# Designing a nanobody against a Bacteroidota methyltransferase

The starting design is a nanobody that sits across strands, a helix and neighboring loops of its target, a type 11 methyltransferase from Bacteroidota.

Target sequence: MVRVFKTNITDTNLADEFIDSIHLNFSNYIANFDLEDCDNILRIESFNNEICRDSIINLLAEKGFYAEELPD

Starting design: QVQLQESGGGLVQAGGSLRLSCAASGTTISTYNVGWYRQAPGKERELVAGINTNGGTIYADSVKSRFTISRDNAKNTVYLQMNSLKPEDTAVYYCAANYRTRPSYDYWGQGTQVTVSS

Predicted starting complex, target first:
């Protein structure tokens, strides 16, 4: 399963910090950013349907950042 | 330049085991997300197991409990231990890696054939 989010994360170091936080908090997720995309894409991959859209959105919101899941 | 080389494929009887290796050169593999993919004839390539930069793992339901992905940082190698093999596991197996702040899987191995006979 893959979920894709538009974000307002533009800094590479900050993106690395969010990836570390996602991998720490959700050990069964594989996260990466595409900061070359104009939407600053965050991709989350997992098989077990435990990708909670709201958990990802809230994780970014706690640090003052935005995520919005993109349509398929 | 980054290169991934798979090895360990071959012909095995159903119920047998194989261990695939993905040796990386030109980089430190632990800084990448790494996935094992497979493609059977006439089917789309599918992810079967992945390991994230923190060592966390994911598995497709079809291989869960039978396959184990692991990483040996000292050897710069990612492994796929495949147990209790079934004929439906027959495919070409690829390893792929992406840097965590870069788009999609950037590096792919050449693939190794796994054939499981009944």
């Amino acid at each position: 399963m893959v979920r894709v989010f538009k974000t307002n994360i533009t800094d590479t170091n900050l993106a690395d910090e969010f990836i570390d936080s996602i991998h720490l908090n959700f050990s069964n997720y594989i996260a990466n950013f595409d900061l070359e995309d104009c939407d600053n894409i965050l991709r989350i991959e997992s098989f077990n349907n435990e990708i909670c859209r709201d958990s990802i959105i809230n994780l970014l919101a706690e640090k003052g950042f935005y995520a919005e899941e993109l349509p398929d | 330049q980054v290169q991934l080389q798979e090895s360990g494929g071959g012909l095995v009887q159903a119920g047998g085991s194989l261990r695939l290796s993905c040796a990386a050169s030109g980089t430190t593999i632990s800084t990448y997300n790494v996935g094992w993919y497979r493609q059977a004839p006439g089917k789309e390539r599918e992810l079967v197991a992945g390991i994230n930069t923190n060592g966390g793992t994911i598995y497709a339901d079809s291989v869960k409990s039978r396959f184990t992905i692991s990483r040996d940082n000292a050897k710069n190698t990612v492994y796929l231990q495949m147990n209790s093999l079934k004929p439906e596991d027959t495919a070409v197996y690829y390893c792929a890696a992406n840097y965590r702040t870069r788009p999609s899987y950037d590096y792919w191995g050449q693939g190794t054939q796994v054939t499981v006979s009944s």

All structures and binding changes here are computed predictions, not experimental observations. Residues are numbered sequentially along each chain, without an antibody numbering scheme.

In the binder's CDR2 loop, I58 rests against target N28, I30, E45, S46 and F47, while binder residues 52 to 54 meet target H23. In CDR3, R100 forms salt bridges with target D16 and D20 and a backbone hydrogen bond with target F33. Each trial modifies the parent sequence, meaning the best design so far, and is compared with it.

## Trial 1

What does N33V+R100Y+P103A do?

Result: The predicted effect is strongly negative, and the binder cannot be placed reliably. Tyrosine cannot keep R100's salt bridges, and valine lacks the polar side chain of N33, a residue that hydrogen-bonds to target A31. No substitution can be blamed individually.

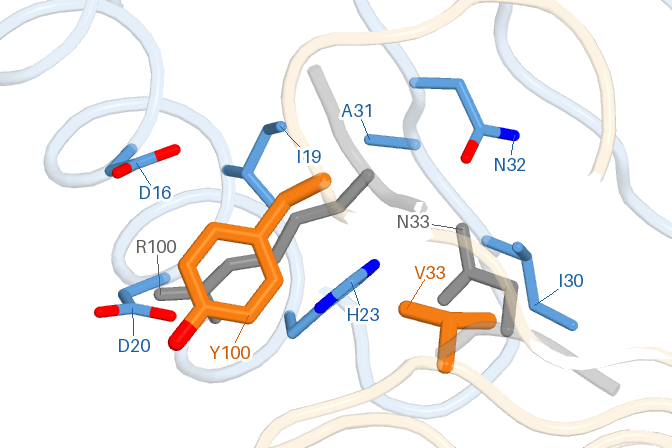
R100Y and N33V near target D16, D20 and A31, with old side chains gray, new ones orange and target residues blue. Dashes in these pictures mark polar contacts in a single prediction; only those that persist from model to model count as bonds in the text.

## Trial 2

How does I58R fare?

Result: It comes out far behind in the prediction, with no dependable pose. A long, charged side chain probably fits poorly where isoleucine meets the hydrophobic target residues I30 and F47, at least in this parent.

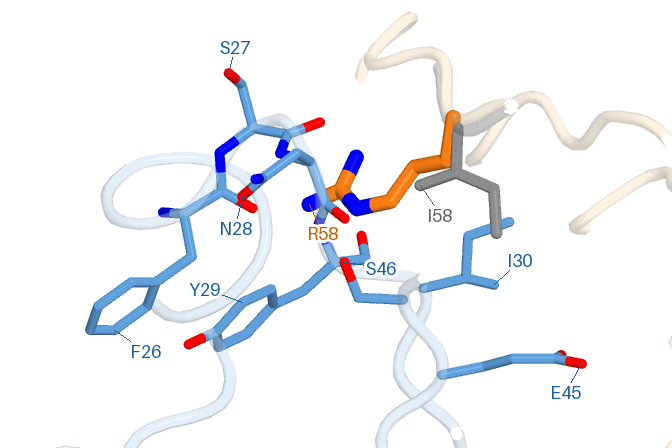
I58R overlaid on the parent's pose, near target N28, I30 and E45.

## Trial 3

What follows from Y99S+T101V?

Result: Predicted binding is essentially unchanged. Binder Y99 only grazes target D16, whereas the S99 backbone hydrogen-bonds to target N32. Binder position 101 shifts from target A15 and D16 to T12, F33 and L35. The rearrangement brings no net gain, so the parent sequence stays.

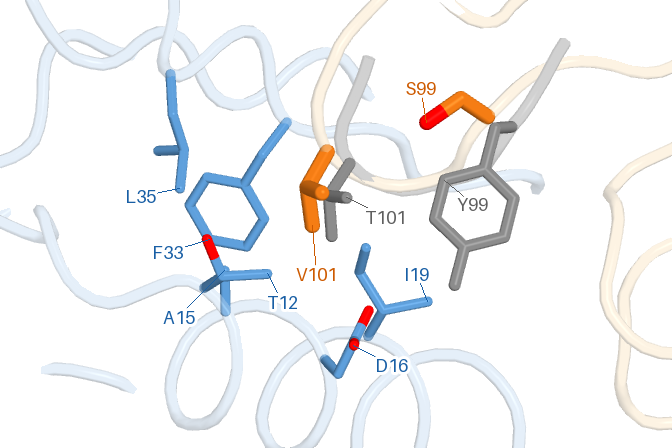
T101V and Y99S near target T12, D16, F33 and L35.

## Trial 4

What about Y99S alone?

Result: The predicted effect is positive, and Y99S joins the parent sequence. The S99 backbone again bonds to target N32, while binder T101 and S104 gain backbone hydrogen bonds to target L35 and E36, respectively. Removing the bulky ring may let CDR3 settle against the target. By comparison, T101V appears to cancel this benefit in trial 3.

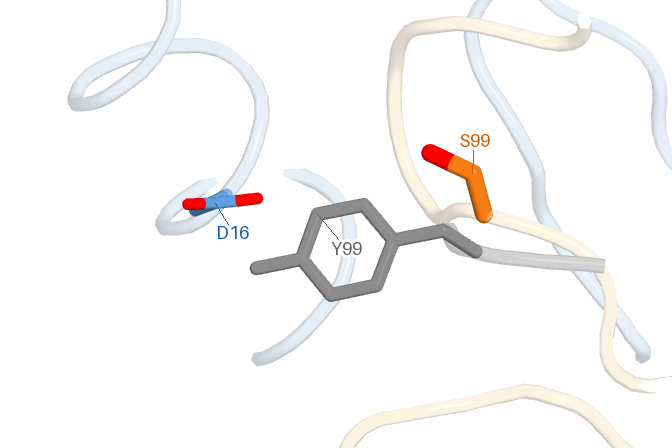
Y99S beside target D16.

## Trial 5

How does I58R+T101L compare with the parent sequence?

Result: The variant is much less likely to bind, by the model, and its placement is uncertain. Binder I58 lies against target I30 and F47 in the parent, and T101 against target F33 and L35. Given trial 2, I58R could explain the drop, leaving leucine's effect unknown.

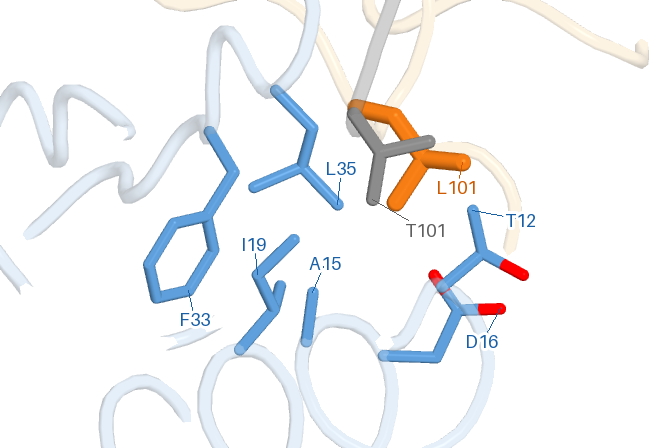
T101L near target A15, F33 and L35.

## Trial 6

What happens with G50R+N98S?

Result: The pair is predicted to diminish binding sharply. Binder G50 and N98 only brush target I30 and N32, so lost contacts explain little. Arginine may be too large for the glycine site, but there is no reliable pose to confirm this.

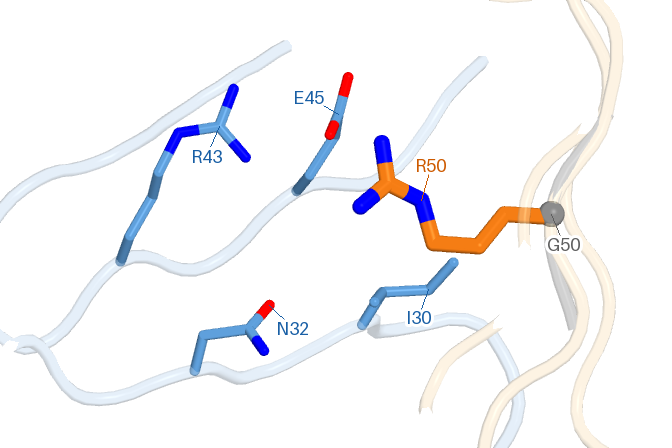
G50R overlaid on the parent's pose, near target I30, R43 and E45.

## Trial 7

What is the effect of P103Y?

Result: It comes out behind in the prediction. Tyrosine keeps proline's contact with target D34, reaches R43 and forms backbone hydrogen bonds with N32 and F33. However, binder S104 loses its hydrogen bonding to target E36, which may outweigh those gains.

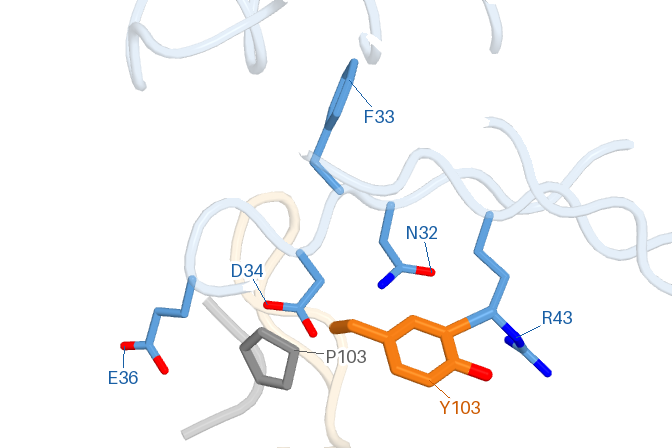
P103Y among target N32, F33, D34, E36 and R43.

## Trial 8

Where does G56Y+R100K leave the design?

Result: It falls far behind in the prediction, without a trustworthy pose. Lysine keeps the charge but may not reproduce arginine's bonding to target D16 and D20. Alternatively, tyrosine may crowd the spot where binder G56 skims target S27.

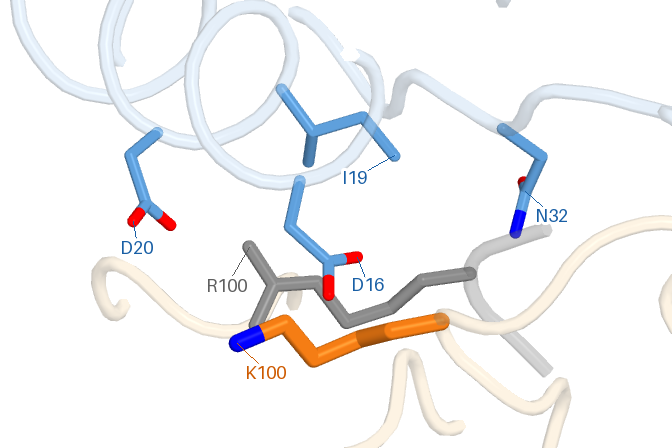
R100K overlaid on the parent's pose, near target D16, I19 and D20.

## Trial 9

What does T53I+G56A+Y59D change?

Result: The predicted effect is negative and large, and no clear pose emerges. Isoleucine lacks a hydroxyl to preserve binder T53's hydrogen bond with target H23. Binder G56 and Y59 hardly touch the target, though replacing them could alter CDR2's shape.

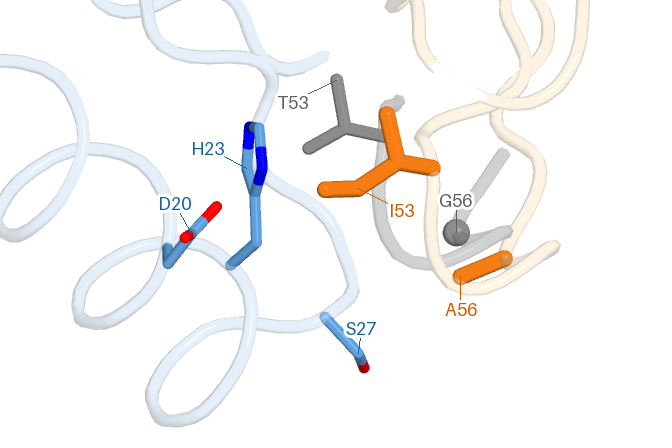
T53I and G56A near target D20, H23 and S27.

## Trial 10

How does T101L+R102Y+S104R fare?

Result: The combination is predicted to boost binding, and all three substitutions carry forward. Binder L101 keeps threonine's contacts with target F33 and L35 and extends to T12, A15 and D16. Binder Y102 touches target L35 as well as E36, and R104 replaces serine's hydrogen bonding to target E36 with a salt bridge. Fuller hydrophobic contact and complementary charge may both contribute.

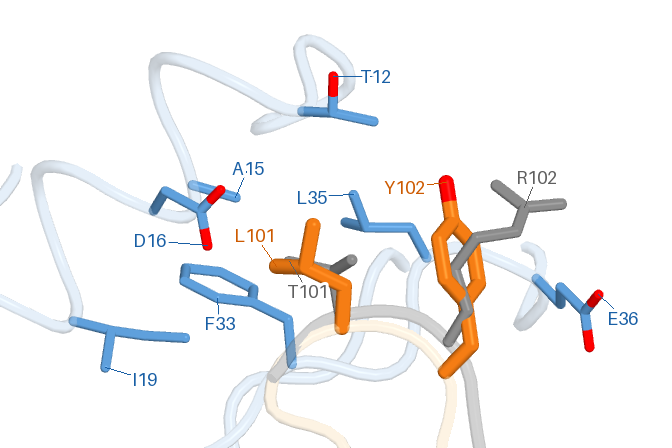
T101L and R102Y near target T12, A15, L35 and E36.

## Trial 11

What follows from I51L+I58E+Y102W?

Result: By the model, binding becomes far less likely, and the pose is unresolved. Glutamate puts a charge where binder I58 covers target I30 and F47, a plausible cause. Changing binder I51, near target I30, or enlarging the ring against target L35 and E36 could also matter.

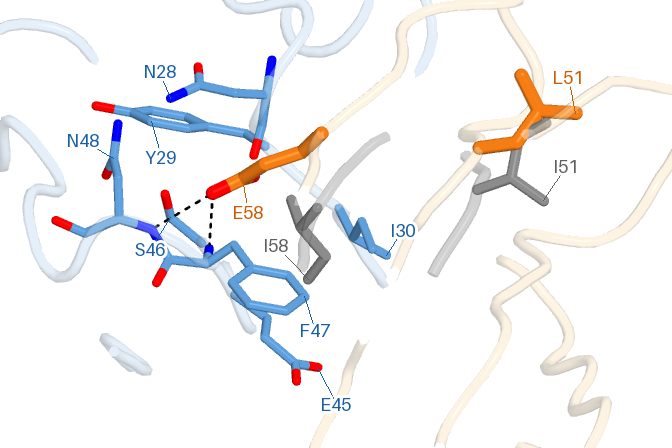
I58E and I51L near target I30, E45 and F47.

## Trial 12

What does N54Y+I58M+R104E do?

Result: It is predicted to diminish binding greatly, leaving no credible placement. R104E turns a salt bridge with target E36 into likely repulsion. The other substitutions alter residues touching target H23, I30 and F47, so the cause is not isolated.

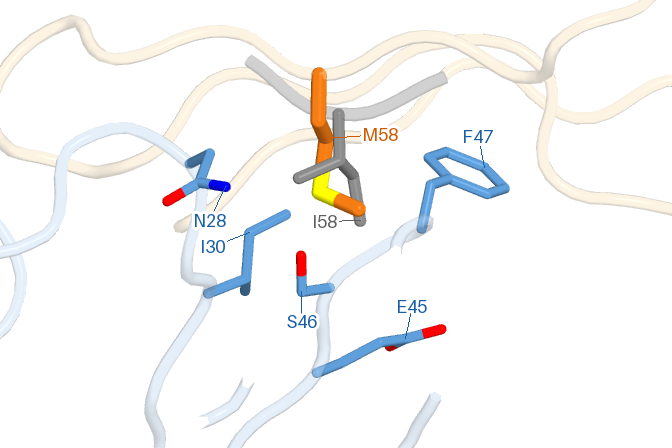
I58M near target N28, I30 and F47.

## Trial 13

How does N54G+P103I compare?

Result: The predicted effect is negative. Glycine gives up most of binder N54's contact with target H23. Isoleucine still meets target D34, but binder L101 no longer nestles against target L35. Either loss could account for the decline.

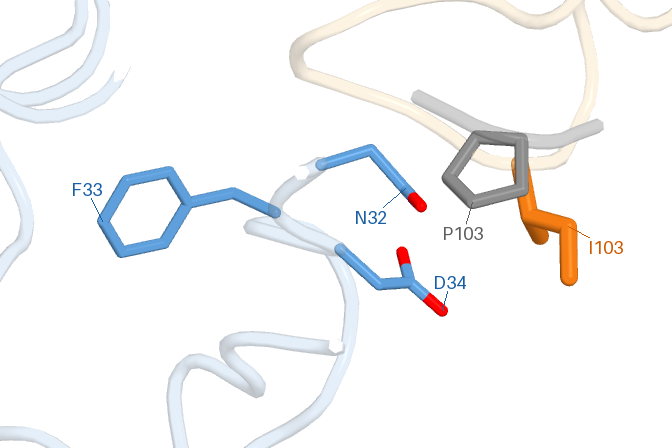
P103I beside target N32, F33 and D34.

## Trial 14

What happens with N52Y+L101R+P103S?

Result: This variant comes out far behind in the prediction and cannot be positioned with confidence. Tyrosine may be too bulky for binder N52's place by target H23 and I30. Arginine brings charge into L101's largely nonpolar site, and losing proline may loosen CDR3.

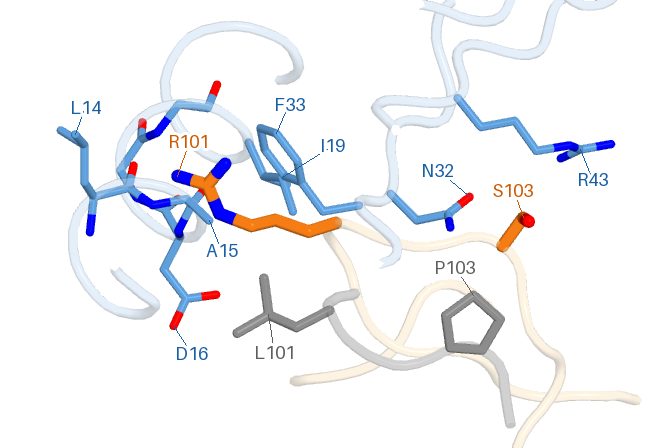
L101R and P103S overlaid on the parent's pose, near target A15, D16 and F33.

## Trial 15

What is the effect of R100T+P103Y?

Result: The pair comes out ahead in the prediction and enters the parent sequence. Binder T100 gives up the salt bridges to target D16 and D20 but retains the I19 contact and F33 backbone bond. Binder position 103 trades target D34 for N32 and R43, and both Y102 and Y103 form backbone bonds with target F33. Binder R104 loses its salt bridge to target E36, while binder N33 and S99 gain hydrogen bonds to target N32.

Since P103Y alone is unfavorable in trial 7, its value seems to depend on its neighbors, whether T100 or those introduced in trial 10.

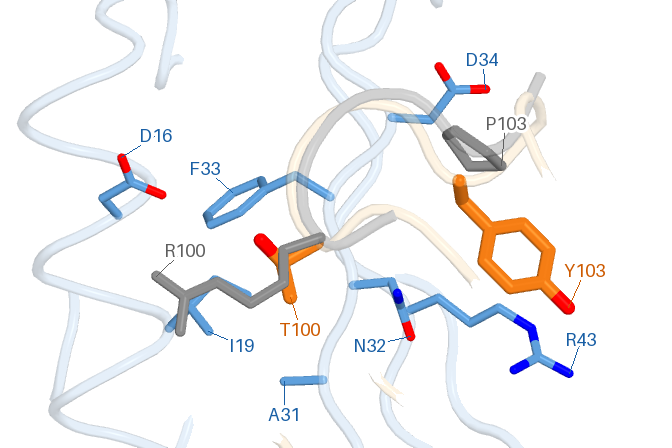
R100T and P103Y near target I19, N32, F33 and R43.

## Trial 16

What does I58R+T100R+D106S change?

Result: The prediction is about level, so the parent sequence stays. Binder R58 leaves target I30 and hydrogen-bonds to the backbone of H23, S27 and Y29. Binder R100 regains its salt bridges, and position 106 still makes no lasting contact. Binder Y37 and L47 reach target E45, but binder N33 loses target I30, A31 and N32, perhaps offsetting the gains. Arginine at 58 can thus be accommodated in this rearranged interface.

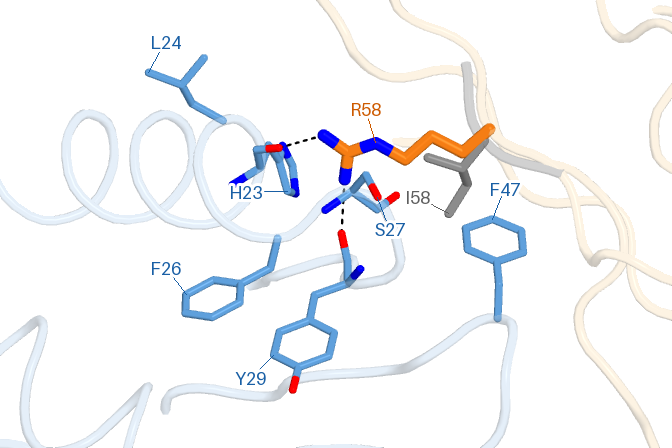
I58R near target H23, S27, Y29 and F47, with the parent overlaid on the new pose.

## What this target wants

The best design carries Y99S+R100T+T101L+R102Y+P103Y+S104R and comes out far ahead of the start in the prediction, with a confidently modelled interface.

Final design: QVQLQESGGGLVQAGGSLRLSCAASGTTISTYNVGWYRQAPGKERELVAGINTNGGTIYADSVKSRFTISRDNAKNTVYLQMNSLKPEDTAVYYCAANSTLYYRYDYWGQGTQVTVSS

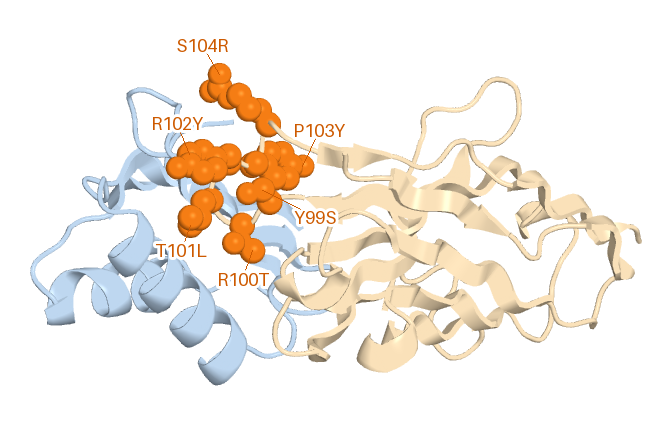
The final complex, with the target pale blue, the binder pale orange and side chains that differ from the start as orange spheres.

The predictions favor a CDR3 whose backbone bonds to target F33 and L35. Its preferred combination has a small serine at 99, threonine at 100 against target I19, hydrophobic leucine at 101, tyrosines at 102 and 103, and a positive charge at 104, which ends up paired with target D34 and D37. Salt bridges from position 100 appear dispensable in this setting. Only Y99S shows a benefit in isolation; the rest are supported as groups.

Elsewhere, the predictions favor keeping polar binder N33 by target A31 and N32, polar N52, T53 and N54 around target H23, and hydrophobic I58 against target I30 and F47. They caution against bulk at binder positions 50, 52 and 56, charge at 101 and an acid at 104, although those warnings come from combined substitutions. Variants with a charge at 58 are at best neutral and usually far behind in the prediction.